# A nanobody against the PAH domain of yeast SIN3

Target, the PAH domain of Saccharomyces cerevisiae transcriptional regulatory protein SIN3: RPLNVKDALSYLEQVKFQFSSRPDIYNLFLDIMKDFKSQAIDTPGVIERVSTLFRGYPILIQGFNTFLPQG

Starting nanobody (VHH): QVQLVESGGGLVQPGGSLRLSCAASGFTLGSNLMNWVRQPPGKGLEWVSGIEPDDGTTVYADSVEGRFTIIRDNDKKMVYLQMTSLKTEDTAVYYCAKDNFDIFSILSDDFDHEGQGTQVTVSS

The site was a largely helical, hydrophobic surface that included target Val5, Ala8, Leu9, Met33, Phe36, Phe64 and Phe67, bordered by Lys34 and Lys37. The binder engaged it mainly through CDR3, where Ile103, Phe104, Ile106 and Leu107 supplied nonpolar contacts and Asp110 paired with target Lys37.

Residues are numbered sequentially along each chain, without an antibody scheme. All structures and binding outcomes were computational predictions, with nothing measured.

1. Mutating binder phenylalanine 104 to tyrosine and serine 108 to arginine made the modelled interaction far weaker than in the template, the best design so far. Phe104 had nestled among target Met33, Phe36, Lys37, Phe64 and Phe67, and Ser108 against Met33 and Lys34. The mutant could not be placed reliably. A buried hydroxyl or a bulky cation beside lysine could each have been responsible.

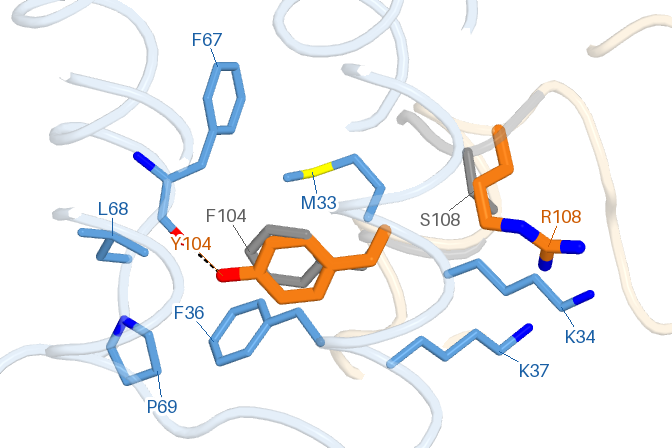
Phe104 to tyrosine and Ser108 to arginine near target Met33, Lys34 and Phe36, with old side chains gray, new ones orange and target residues blue. Here and below, any dashes link polar atoms that lie close in one sampled model; the text follows the consensus of the predictions, so the two can differ.

2. Changing aspartate 110 to glutamate strengthened the modelled interaction. Aspartate had formed a salt bridge with target Lys37 alone, whereas glutamate also paired with and lay against Lys34, probably thanks to its extra methylene. This design became the template.

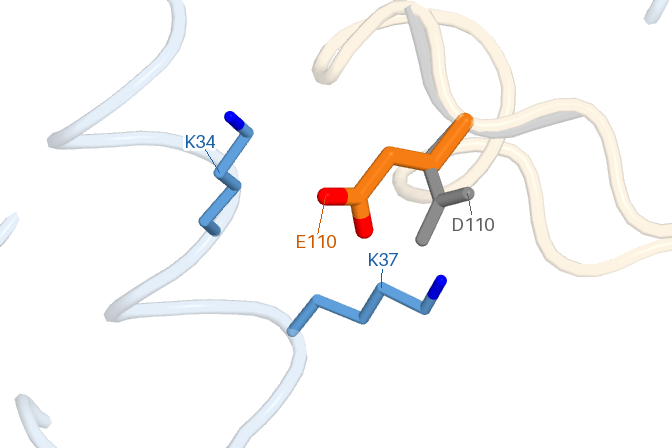
Asp110 to glutamate, with target Lys34 and Lys37.

3. Aspartate 102 to glutamate, isoleucine 103 to valine, leucine 107 to isoleucine and aspartate 109 to methionine together weakened predicted binding greatly. Ile103 and Leu107 had both touched target Ala8 and Phe67, so shortening one and moving the other's branch may have spoiled the fit. No dependable complex emerged to separate the four effects, and the template was kept.

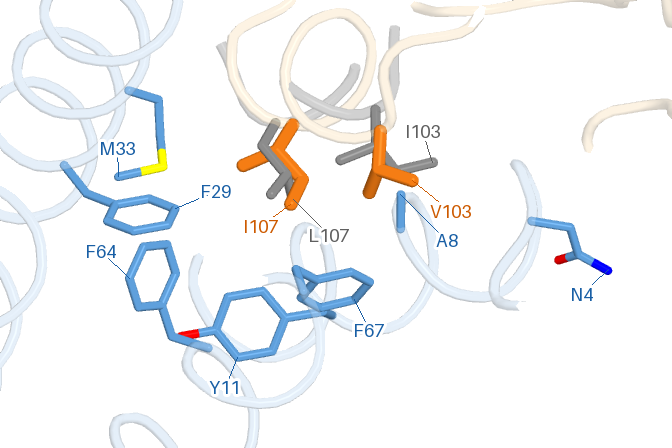
Leu107 to isoleucine and Ile103 to valine, with target Asn4, Ala8, Met33 and Phe67.

4. With aspartate 109 changed to leucine and glutamate 110 back to aspartate, the modelled interaction became slightly stronger. Leu109 reached target Leu12 as well as Leu30, nonpolar neighbours that plausibly suited it better than a carboxylate. Asp110 gave up the Lys34 salt bridge but kept the one to Lys37, adding a backbone hydrogen bond there. Binder Glu46 also paired with target Lys16. Both mutations were carried forward.

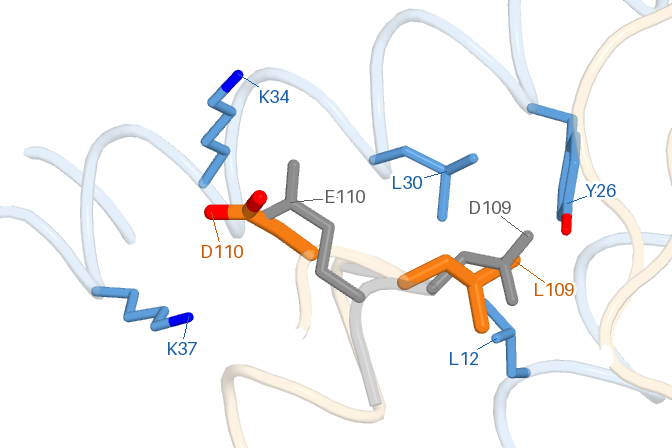
Asp109 to leucine and Glu110 to aspartate, with target Leu12, Leu30, Lys34 and Lys37.

5. Phenylalanine 101 to tyrosine, aspartate 102 to glycine, isoleucine 106 to leucine and aspartate 110 to glutamate left predicted binding about level. Position 101 lost target Val5, position 106 lost Leu9, and position 110 lost its salt bridge to Lys37. Gains elsewhere, including a salt bridge from binder Glu52 to target Arg1, may have compensated. The template stayed.

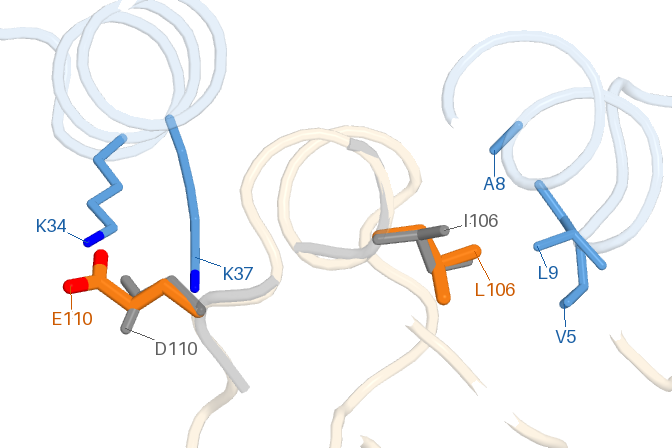
Ile106 to leucine and Asp110 to glutamate, with target Val5, Ala8, Leu9 and Lys37.

6. Asparagine 32 to tyrosine, phenylalanine 101 to tyrosine, isoleucine 103 to phenylalanine and isoleucine 106 to leucine gave a slightly stronger modelled interaction. Phe103 exchanged target Ala8 for Leu3 while keeping Asn4 and Phe67. Leu106 covered Val5, Ala8 and Leu9 as isoleucine had, and neither tyrosine touched the target consistently. The ring at 103 may have fitted better, but its effect was not isolated. All four mutations entered the template.

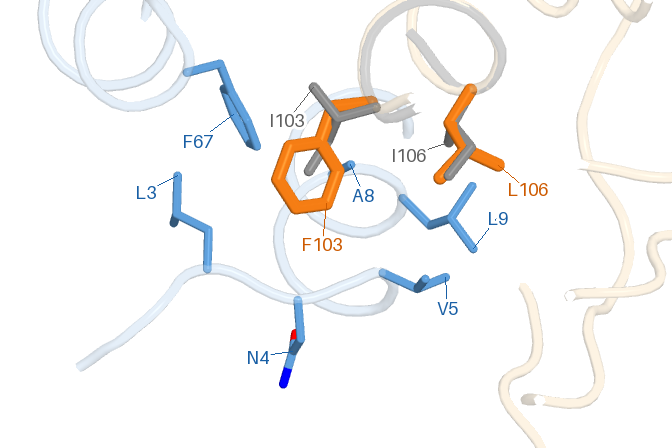
Ile103 to phenylalanine and Ile106 to leucine, with target Leu3, Asn4, Val5, Leu9 and Phe67.

7. Pairing aspartate 102 to glycine with aspartate 110 to glutamate weakened the modelled interaction. The local contacts explained little: Asp102 had only grazed target Lys37, and Glu110 kept aspartate's contacts. Elsewhere, binder Glu46 lost its salt bridge to target Lys16, and Leu106 left target Leu9, perhaps because the loop shifted. Neither mutation was kept.

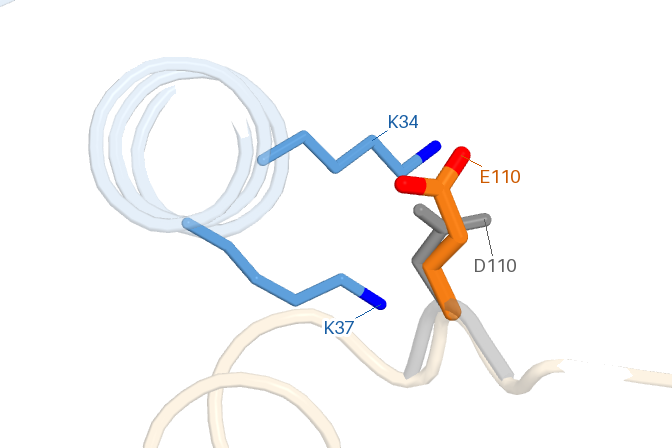
Asp110 to glutamate, beside target Lys34 and Lys37.

8. Aspartate 110 to glutamate alone made no appreciable difference to predicted binding, and the template stood. Glutamate retained the contact with target Lys34 and the backbone hydrogen bond to Lys37, but formed no salt bridge. Its advantage in trial 2 therefore seemed to depend on the surrounding sequence, and the loss in trial 7 probably involved Gly102, although trial 5 had tolerated that glycine.

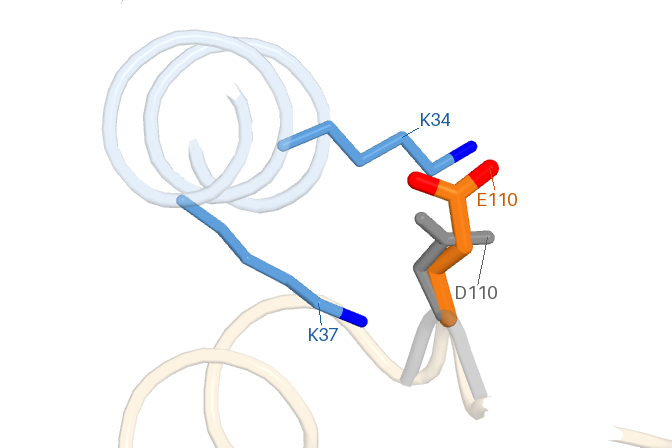
Asp110 to glutamate, shown with target Lys34 and Lys37.

9. Threonine 57 to serine, leucine 106 to valine, leucine 107 to methionine and aspartate 110 to glutamate produced a weaker modelled interaction. The shorter Val106 lost target Val5, and Glu110 lost Lys37. Met107 added target Tyr11 and Phe29, but binder Phe104 came away from Met33, suggesting that the new contacts came at the expense of existing ones. The set was dropped.

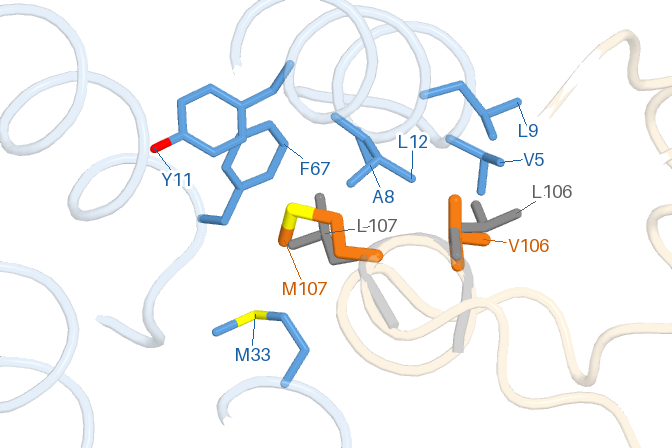
Leu107 to methionine and Leu106 to valine, with target Val5, Ala8, Tyr11 and Met33.

10. After leucine 109 was mutated to glutamine, the modelled interaction was essentially unchanged. Both side chains rested on target Leu12, so a neutral polar residue appeared acceptable here. Binder Glu46 lost target Lys16, while Trp47, Glu52 and Val59 gained contacts with target Val5, possibly an even trade. The template kept leucine.

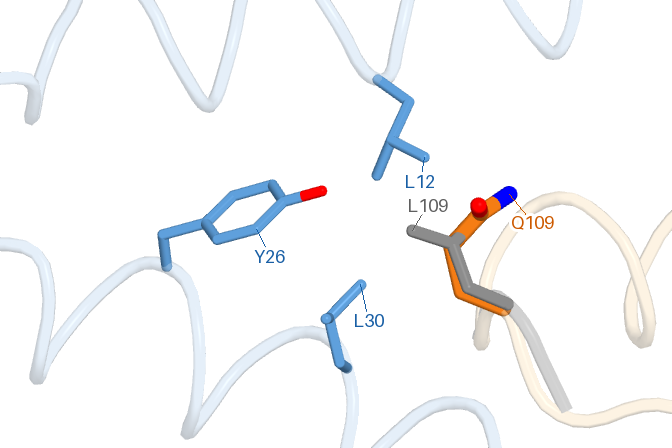
Leu109 to glutamine, with target Leu12, Tyr26 and Leu30.

11. Leucine 107 to methionine, by itself, probably weakened predicted binding. Methionine again reached target Tyr11 and Phe29, this time giving up Ala8, and neighbouring Leu106 lost target Leu9. Branched leucine may have seated the loop better than a longer, flexible chain, and it remained in the template.

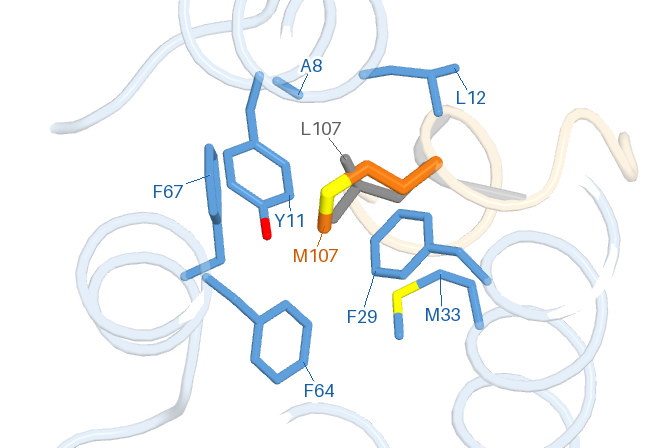
Leu107 to methionine, with target Ala8, Tyr11, Phe29, Met33 and Phe67.

12. Combining leucine 109 to glutamine with aspartate 110 to glutamate made the modelled interaction far weaker, although each had been neutral alone. Gln109 still touched target Leu12, and the salt bridge from position 110 moved from Lys37 to Lys34. Binder Leu45 and Glu46 lost target Tyr26 and Lys16, but that had also happened in trial 10, so the contacts did not explain the size of the drop. The pair was discarded.

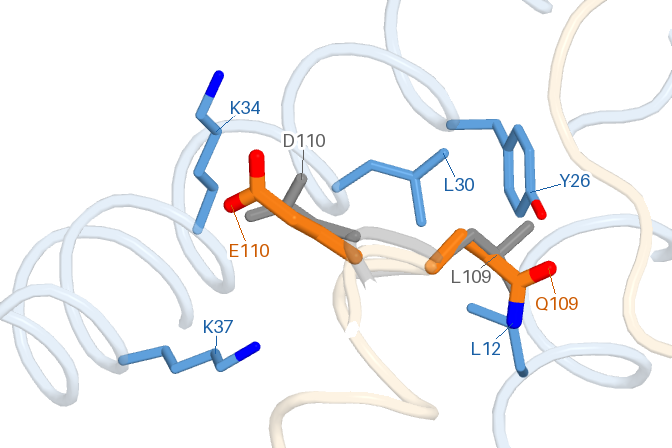
Leu109 to glutamine and Asp110 to glutamate, with target Leu12, Tyr26, Lys34 and Lys37.

13. Leucine 33 to valine with serine 108 to tryptophan weakened predicted binding sharply, and the template was retained. Binder Leu33 had touched target Val5, and Ser108 had sat against target Met33 and Lys34. The mutant had no trustworthy bound position. As in trial 1, a bulky residue at 108 may have crowded the helix, but both trials carried a second mutation.

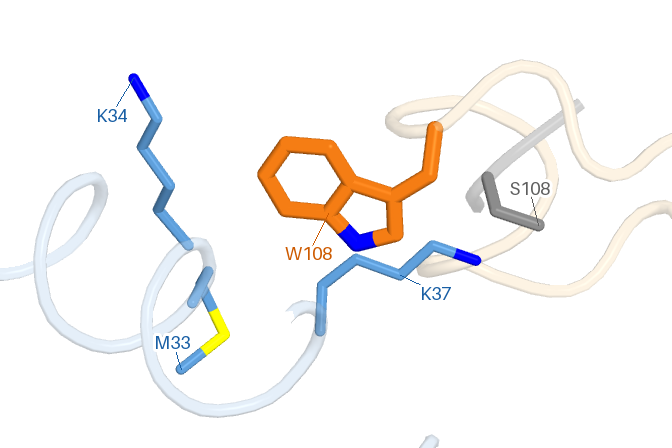
Ser108 to tryptophan near target Met33, Lys34 and Lys37, with the old binder laid onto the new pose.

14. Mutating serine 105 to glutamine left the modelled interaction much as it was. Glutamine lay against target Lys37, which serine had only brushed, and binder Tyr60 and Asp62 gained polar contacts with target Lys6. These additions brought no evident benefit, and the mutation was not adopted.

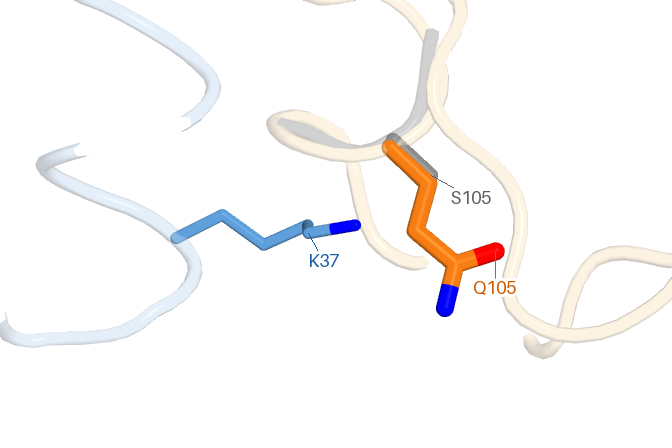
Ser105 to glutamine, with target Lys37.

The best design overall came from trial 6: QVQLVESGGGLVQPGGSLRLSCAASGFTLGSYLMNWVRQPPGKGLEWVSGIEPDDGTTVYADSVEGRFTIIRDNDKKMVYLQMTSLKTEDTAVYYCAKDNYDFFSLLSLDFDHEGQGTQVTVSS

It differed from the start by Tyr32, Tyr101, Phe103, Leu106 and Leu109. Its modelled interaction was far stronger than the starting design's, and its interface was predicted with moderate confidence.

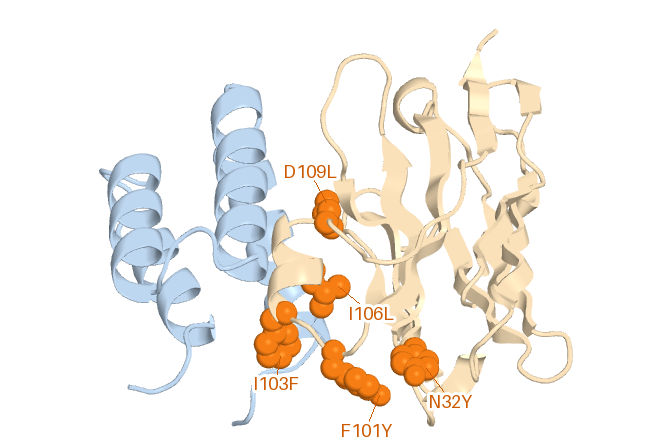
The final complex, with the target pale blue, the binder pale orange and side chains that differ from the start as orange spheres.

Against this target, the predictions favored a hydrophobic CDR3 face. Binder Phe104 occupied the aromatic patch of target Phe36, Phe64 and Phe67, with Phe103 alongside. Leucine or isoleucine at 106 covered target Val5, Ala8 and Leu9, and Leu107 spanned target Ala8, Met33 and Phe67. Around this core, the favored arrangement had a small residue at 108, an uncharged one at 109 facing target Leu12, and an acid at 110 facing Lys37, with aspartate the safer choice once 109 was uncharged. Framework Leu45, Glu46 and Trp47 extended the interface to target Tyr26, Lys16 and Leu9.

The predictions disfavored Gln109 together with Glu110, and probably methionine at 107. Tyrosine at 104, bulk at 108, glycine at 102 and valine at 103 or 106 also warranted caution, though each was tried only alongside other mutations.